The target is the ATP synthase epsilon chain from Mycoplasmopsis.

Target sequence: MINRKTTYLKITTLQEIFFEGPVKSVTLRTKAGGAICLQPNRTPFFSTIDICELTINTPRDKDYKICSIGGGLVYADASNINIITDDIIFGKNINIERAKIDRDFALAQLEKFRDTKEEVQYEIKLRKALNRIDVYNRNNN

Starting minibinder sequence: ESRRERREELRRKYRRVLRKLNKIVDELEELADEKDNKEDKREYRRLMRKAHKVFQKLLKILARLWKLLNDDDDDDDFDRQ

Backbone model:
Amino acid sequence: MINRKTTYLKITTLQEIFFEGPVKSVTLRTKAGGAICLQPNRTPFFSTIDICELTINTPRDKDYKICSIGGGLVYADASNINIITDDIIFGKNINIERAKIDRDFALAQLEKFRDTKEEVQYEIKLRKALNRIDVYNRNNN
Amino acid sequence: ESRRERREELRRKYRRVLRKLNKIVDELEELADEKDNKEDKREYRRLMRKAHKVFQKLLKILARLWKLLNDDDDDDDFDRQ
Repeated sequence: MINRKTTYLKITTLQEIFFEGPVKSVTLRTKAGGAICLQPNRTPFFSTIDICELTINTPRDKDYKICSIGGGLVYADASNINIITDDIIFGKNINIERAKIDRDFALAQLEKFRDTKEEVQYEIKLRKALNRIDVYNRNNN
Repeated sequence: ESRRERREELRRKYRRVLRKLNKIVDELEELADEKDNKEDKREYRRLMRKAHKVFQKLLKILARLWKLLNDDDDDDDFDRQ
């Protein structure tokens, strides 16, 4: 019988296939269920992805990768993990100075737009920038 | 010109379909906490099938978008409806 040791990960954006290939696991955070590790042989699963660190494989693996993901959708089953997102970057590619600028801008806008409907969009922008900074530090330090 | 208009049309469709999928997935997650009986389990399965169908449509839209981008580079016959 089939008991797979890897699953096939495909992460796509509007512009490109960001990553595609066999992986042992993907760890990410869902909005509804918190942190989750997706592995082969899983029952069908759909969820929304929170702003979080996404890791491919484990730190022991040579092909370990860490990403900042700013939201998206994930589908997983026994042999596939498909992620669609408009905001993902490998930790090694994060522009830390831009992330800090984005953080500071979002903080300023939150102060200006406190208790308004616009507050939510700047809270999200802040969370994304903070996530990129955290992932950068974890990957490069 | 016409290729640019096609790309913008596909991007608008992508965003519309993505919003639909997000709503269905939100419903799935809410229902997952409450599927205690036969009726809830049936509804969960129905929504899963619907979500998967919409997800496949979204992947097809992405494939069409990427084809337009690649055809720009290769100058292949992209000029279809």

All structures and binding outcomes described here are computed predictions, and none comes from an experiment.

## Round 1: Positions 28 and 29

The binder's first helix takes two mutations, leucine 28 to alanine and glutamate 29 to lysine. Predicted binding is much weaker, and the starting design stays.

Leu28 only grazes the target's Phe46, whereas Glu29 rests against the target's Ala32 and hydrogen bonds to its Ser47 and the backbone of Thr48. The variant cannot be placed reliably. Trading a hydrogen bond acceptor for a positively charged donor is a plausible cause, but the two mutations cannot be judged separately.

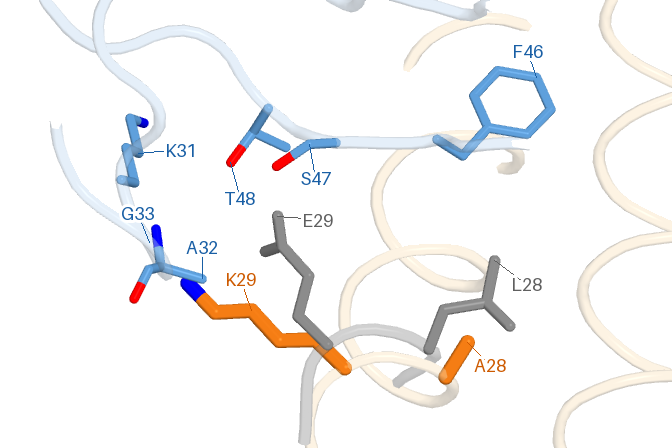
Glutamate 29 to lysine and leucine 28 to alanine, laid onto the earlier pose near the target's Ala32, Phe46, Ser47 and Thr48, with old side chains gray, new ones orange and target residues blue. These views use one predicted model apiece and draw its polar contacts as dashes; the text goes by what most predictions agree on, which may be fewer bonds.

## Round 2: Position 55

In the binder's second helix, phenylalanine 55 to isoleucine is computed to be highly unfavorable, and it is dropped.

Phe55 sits among the target's Phe46, Tyr75, Asn82 and Ile84. With isoleucine, no convincing complex emerges. Both residues are hydrophobic, so shape is the likelier problem: isoleucine is shorter and branches at the beta carbon, next to the backbone, and may not reach across this patch.

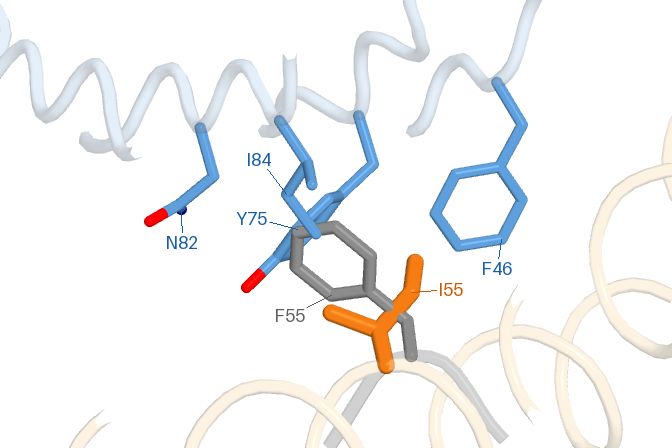
Phenylalanine 55 to isoleucine, with the target's Phe46, Tyr75, Asn82 and Ile84.

## Round 3: Positions 65 and 69

Leucine 65 to valine and leucine 69 to lysine come together, late in the binder's second helix. The pair is predicted to be helpful, and the variant becomes the best design so far.

The old leucines merely brush a target loop, at Leu14 and Gln15 respectively. Now Val65 settles against the target's Leu14, and Lys69 hydrogen bonds to the backbone of its Gln15. An exposed loop backbone offers a polar partner that leucine cannot use, although either mutation could account for the gain.

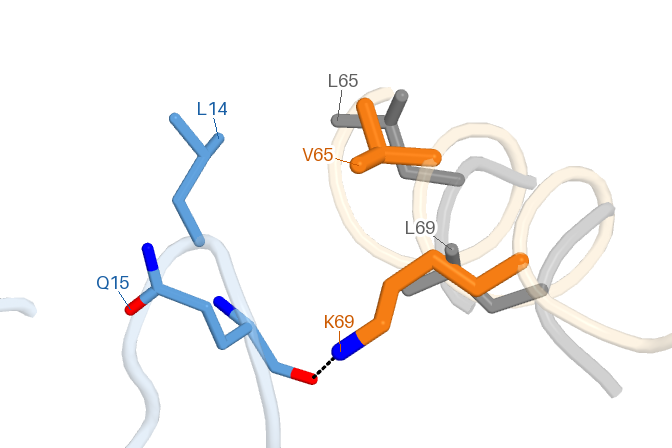
Leucine 65 to valine and leucine 69 to lysine, beside the target's Leu14 and Gln15.

## Round 4: Position 28

Changing the binder's leucine 28 to arginine makes it far less likely to bind, by the model, so leucine stays.

In the best design so far, Leu28 lies against the target's Phe46. Arginine makes only glancing contact with that ring and the neighboring Ser47. Nearby, the binder's Asn22 and Val25 lose the target's Leu73, and new contacts on the second helix do not compensate. A long, charged side chain seems to unsettle the first helix on this hydrophobic surface.

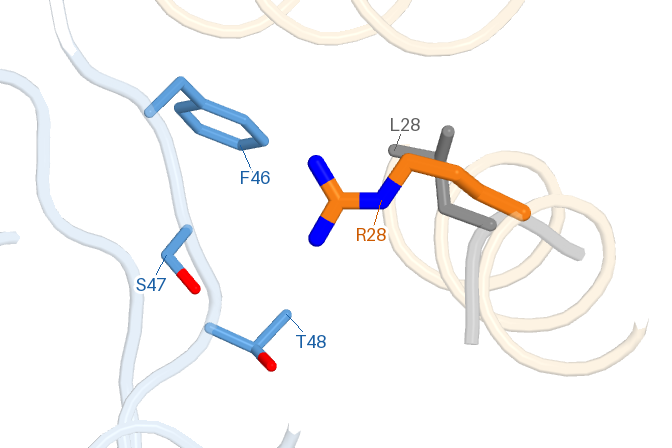
Leucine 28 to arginine near the target's Phe46, Ser47 and Thr48, with the old binder laid onto the new pose.

## Round 5: Position 69

Lysine 69 to arginine in the binder is predicted to be harmless but no improvement, and lysine is retained.

Arginine keeps the hydrogen bond to the backbone of the target's Gln15 and adds some contact with the same residue. A long hydrogen bond donor of either kind apparently serves here.

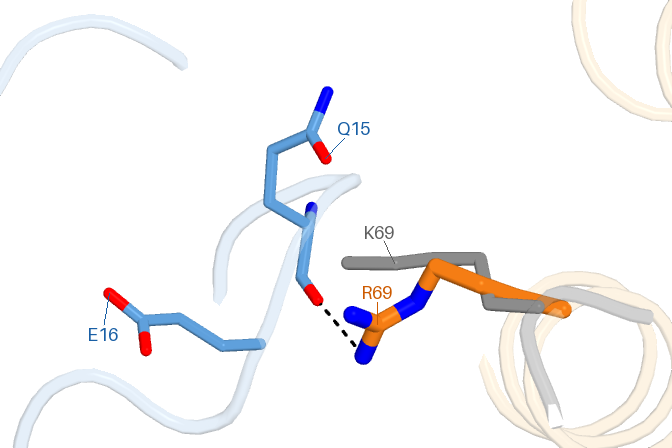
Lysine 69 to arginine, next to the target's Gln15 and Glu16.

## Round 6: Position 21

Leucine 21 to isoleucine, on the binder's first helix, is strongly disfavored by the calculation and is not kept.

Leu21 leans on the target's Leu73. Isoleucine retains that contact and adds the target's Phe46, but the binder's Asn22 and Val25 come away from Leu73, and its Arg11 leaves the target's Leu14. The different branching may change how the helix seats, though the contacts hardly explain so large a penalty.

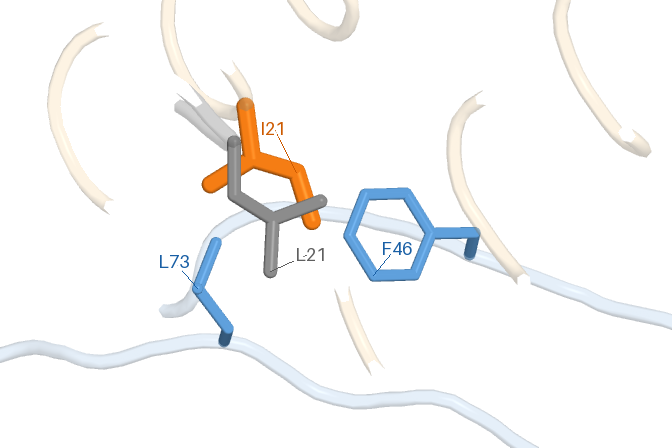
Leucine 21 to isoleucine, with the target's Phe46 and Leu73.

## Round 7: Position 25

With the binder's valine 25 changed to lysine, predicted binding is weaker, and the mutation is set aside.

Val25 nestles among the target's Phe46, Ser47 and Leu73. Lysine gives up all of these and meets Thr48 instead, while the binder's Glu29 loses touch with the target's Ala32. The site appears to suit a compact nonpolar group better than a charge that needs water around it.

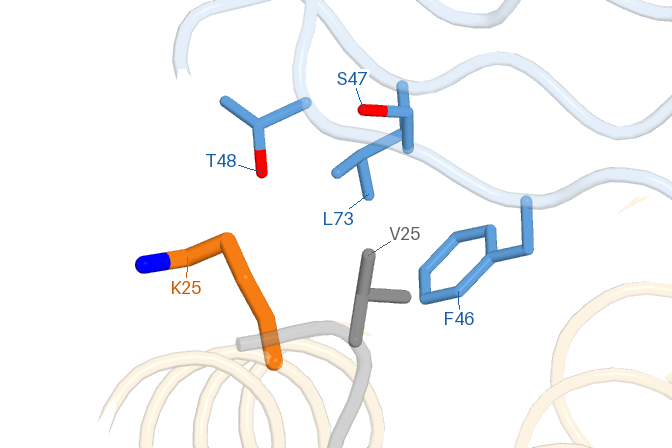
Valine 25 to lysine, among the target's Phe46, Ser47, Thr48 and Leu73.

## Round 8: Position 14

Next comes tyrosine 14 to leucine, early in the binder's first helix. It is predicted to be very harmful, so tyrosine remains.

The binder's Tyr14 spans the target's Leu14 and Ile84, and without it the model finds no trustworthy arrangement of the chains. Leucine is nonpolar but shorter, which suggests that the reach of tyrosine, and perhaps its hydroxyl, matters.

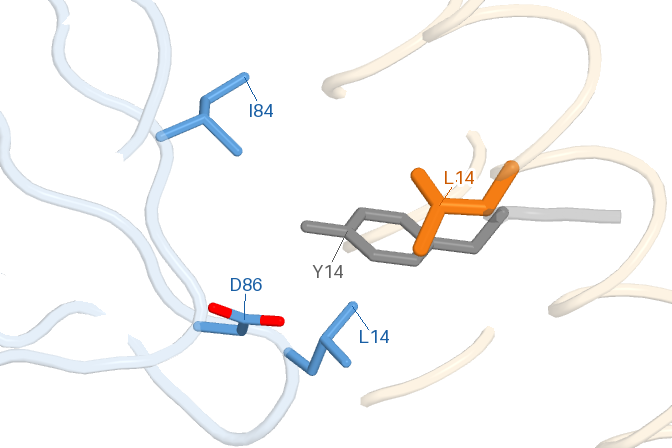
Tyrosine 14 to leucine, with the target's Leu14, Ile84 and Asp86.

## Round 9: Positions 14 and 29

The binder's tyrosine 14 goes to histidine and its glutamate 29 to tyrosine. The calculation disfavors this pair heavily, and neither is carried forward.

His14 abandons the target's Leu14 and Ile84 and only skims Thr12. Tyr29 trades the glutamate's hydrogen bonds for new ones to the backbone of the target's Ile49 and Gly72, and lies against Lys31 and Thr48. The whole binder shifts, pulling its Val25 off the target's Phe46. Either mutation could drive the shift, and the new bonds evidently do not make up for what is lost.

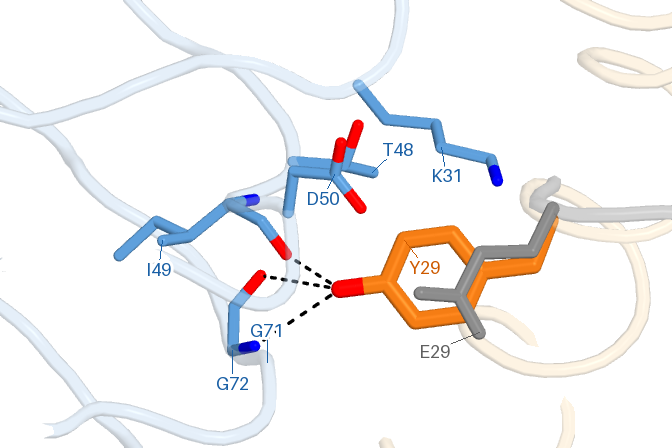
Glutamate 29 to tyrosine near the target's Lys31, Thr48, Ile49 and Gly72, with the old binder laid onto the new pose.

## Round 10: Position 66

Tryptophan 66 to glutamine, in the binder's second helix, is computed to be favorable. This is now the best design so far.

Trp66 covers the target's Thr12, Gln15, Glu16 and Ile17 and hydrogen bonds to the backbone of Thr13 and Leu14. Glutamine covers less, staying against Gln15 and Glu16, while its amide bonds to the backbone of Thr13 and Glu16. The binder's Leu59 now reaches the target's Ile84, and its Leu62 the target's Thr12. Removing the bulky ring may let the helix sit more snugly.

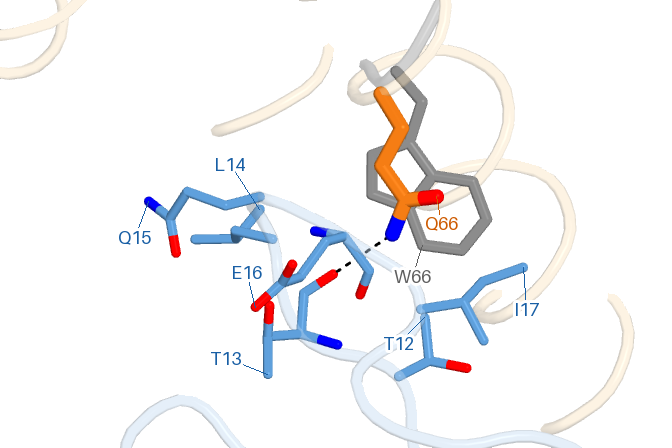
Tryptophan 66 to glutamine, along the target's Thr12 through Ile17.

## Round 11: Positions 18 and 28

Leucine 18 to alanine and leucine 28 to tyrosine both alter the binder's first helix. Predicted binding is much weaker, so both leucines stay.

Leu18 has only a faint contact with the target's Leu73, and alanine has nothing consistent. Tyr28 engages the target's Phe46 more fully than leucine does and bonds to its backbone. However, the binder's Met48 loses Phe46, its Val25 loses the target's Ser47, and its Tyr14 loses a hydrogen bond to the target's Asp86. Tyrosine may crowd its neighbors, but the alanine could also be responsible.

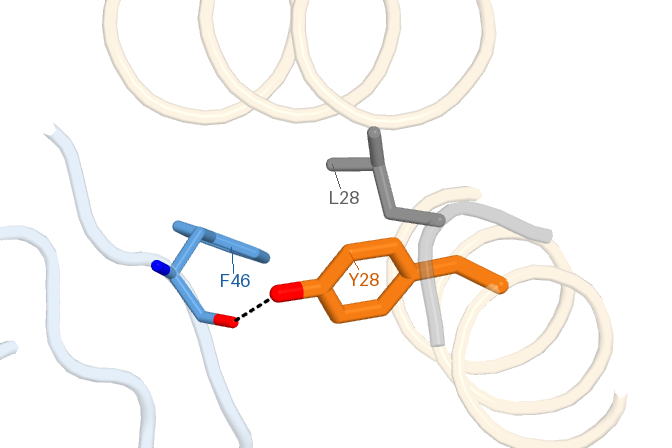
Leucine 28 to tyrosine, beside the target's Phe46.

## Round 12: Position 58

Leucine 58 to proline, midway along the binder's second helix, is predicted to be harmful and is discarded.

Proline touches the target's Ile84 just as leucine does. It lacks the backbone NH that a helix needs, however, so distortion is a reasonable explanation. Consistent with that, hydrogen bonds disappear on the other helix, from the binder's Tyr14 to the target's Asp86 and from its Glu29 to the target's Ser47.

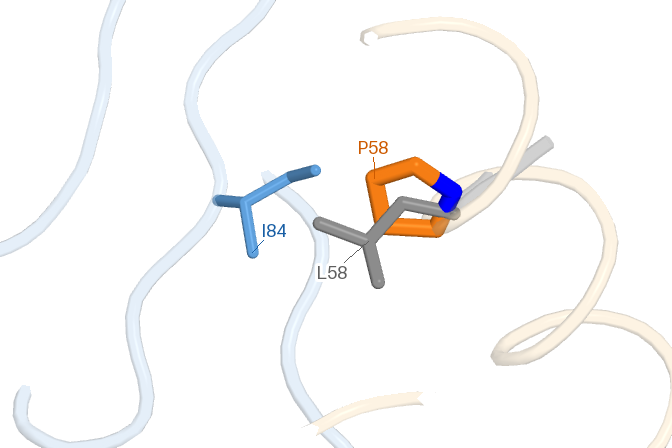
Leucine 58 to proline, against the target's Ile84.

## Round 13: Positions 21 and 66

With leucine 21 to phenylalanine and glutamine 66 to histidine, the binder is less likely to bind, by the model. The best design so far is unchanged.

Phe21 adds the target's Phe46 to the existing Leu73 contact. His66 keeps the glutamine's backbone bonds and adds the target's Leu14 as a partner, but no longer rests on Gln15. Elsewhere, the binder's Tyr14 loses the target's Asp86, and its Met48 the target's Phe45. The local contacts look reasonable and do not reveal which mutation carries the cost.

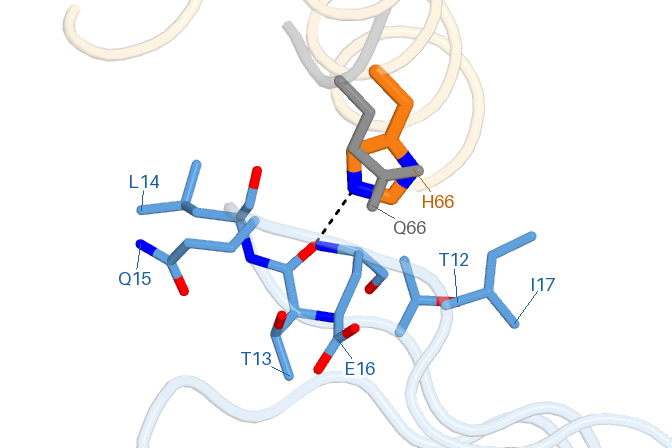
Glutamine 66 to histidine, along the target's Thr12 through Ile17.

## Round 14: Position 62

The calculation disfavors leucine 62 to serine in the binder's second helix, and leucine is kept.

Leu62 fills the space between the target's Thr12, Leu14 and Ile84. Serine replaces that packing with a hydrogen bond to the backbone of Thr13, and the binder's Tyr14 lets go of the target's Ile84 and Asp86. A hydroxyl may be a poor match for these largely nonpolar surroundings.

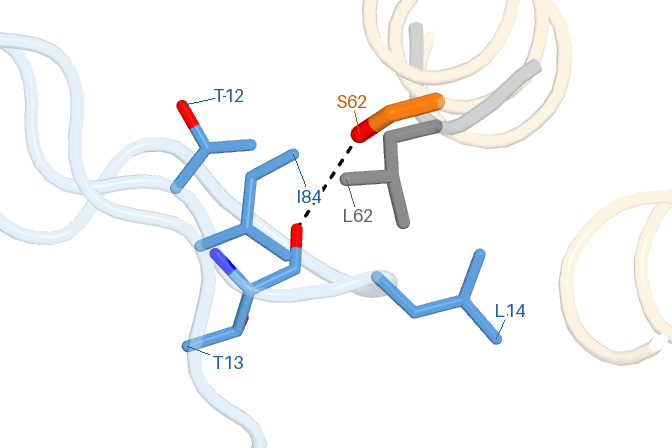
Leucine 62 to serine, with the target's Thr12, Thr13, Leu14 and Ile84.

## Round 15: Position 52

Histidine 52 to phenylalanine, on the binder's second helix, is computed to be neutral, so histidine stays.

Either ring lies against the target's Tyr75, and the binder's Leu18 firms up its contact with the target's Leu73 without evident benefit. The contact with Tyr75 seems indifferent to whether the binder's ring is polar.

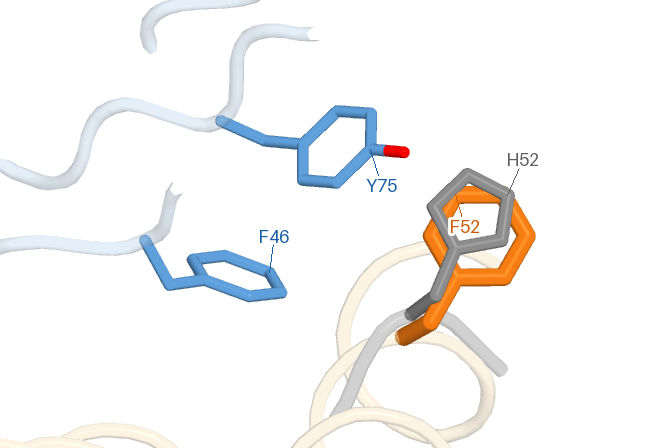
Histidine 52 to phenylalanine, near the target's Phe46 and Tyr75.

## Round 16: Positions 62 and 66

Leucine 62 to alanine is combined with glutamine 66 to isoleucine in the binder. Predicted binding is about the same, and the pair is not adopted.

Ala62 only grazes the target's Thr12, Thr13 and Leu14. Ile66 cannot make the glutamine's hydrogen bonds but lies along the target's Gln15, Glu16 and Ile17. The binder's Tyr14 again loses its bond to the target's Asp86. So neither these hydrogen bonds nor the bulk at position 62 looks indispensable. Serine's earlier cost may reflect polarity more than size, or isoleucine may be offsetting a loss from alanine.

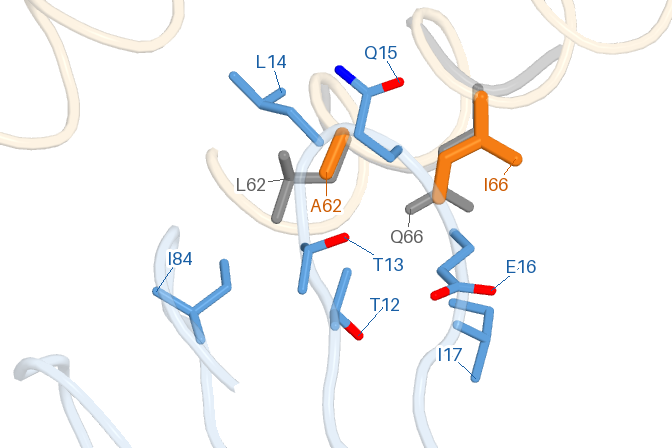
Leucine 62 to alanine and glutamine 66 to isoleucine, with the target's Thr12 through Ile17 and Ile84.

## Round 17: Position 55

Changing the binder's phenylalanine 55 to methionine makes it more likely to bind, by the model, and the mutation is kept.

Methionine holds on to the target's Phe46, Tyr75 and Asn82 but releases Ile84, as do the binder's Tyr14 and Leu62. Meanwhile, the binder's Asn22 regains the target's Leu73, and its Leu59 picks up the target's Thr12. Unlike isoleucine, methionine is long and unbranched, so it may preserve the reach of phenylalanine while adapting more easily to the surface.

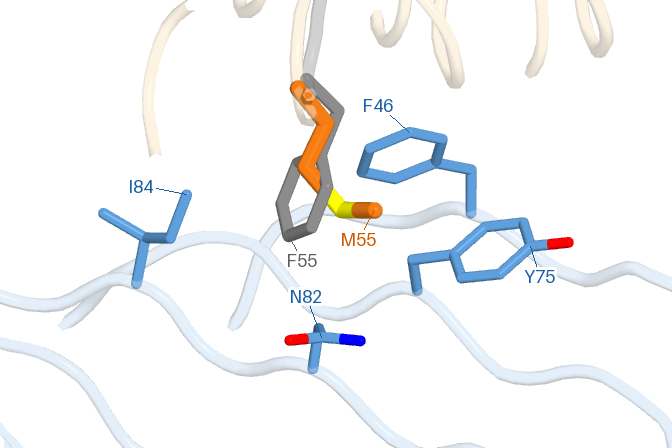
Phenylalanine 55 to methionine, with the target's Phe46, Tyr75, Asn82 and Ile84.

## What the predictions favor

The best design overall carries phenylalanine 55 to methionine, leucine 65 to valine, tryptophan 66 to glutamine and leucine 69 to lysine. Its predicted binding is much stronger than that of the starting design, and its interface is modelled with confidence.

Final sequence: ESRRERREELRRKYRRVLRKLNKIVDELEELADEKDNKEDKREYRRLMRKAHKVMQKLLKILARVQKLKNDDDDDDDFDRQ

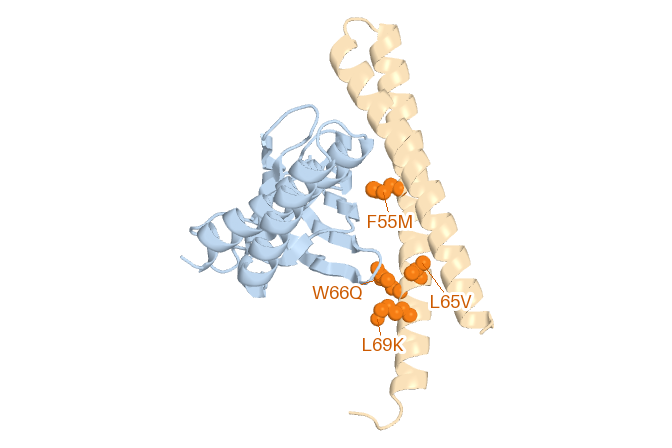
The whole final complex, with the target pale blue, the binder pale orange and side chains that differ from the start as orange spheres.

The predictions favor a binder that covers the target's Phe46, Leu73, Tyr75 and Ile84 with well-fitted nonpolar side chains. On the binder's first helix, that means leucine at 21 and 28 and compact valine at 25. Flanking them, Tyr14 meets the target's Leu14 and Asp86, and Glu29 bonds to its Ser47 and Thr48, although Glu29 is only ever replaced alongside another mutation.

On the binder's second helix, position 55 does best with a long, flexible hydrophobe, 52 accepts histidine or phenylalanine, and 58 and 62 suit leucine. Facing the target's loop around Leu14 and Gln15, the favored combination is valine at 65, glutamine rather than tryptophan at 66, and lysine or arginine at 69.

The predictions argue against positive charge at binder positions 25 and 28, isoleucine at 21 or 55, a shorter side chain at 14, proline at 58 and serine at 62. They also give little reason to chase a new contact or hydrogen bond if it loosens the neighboring residues' hold on the target.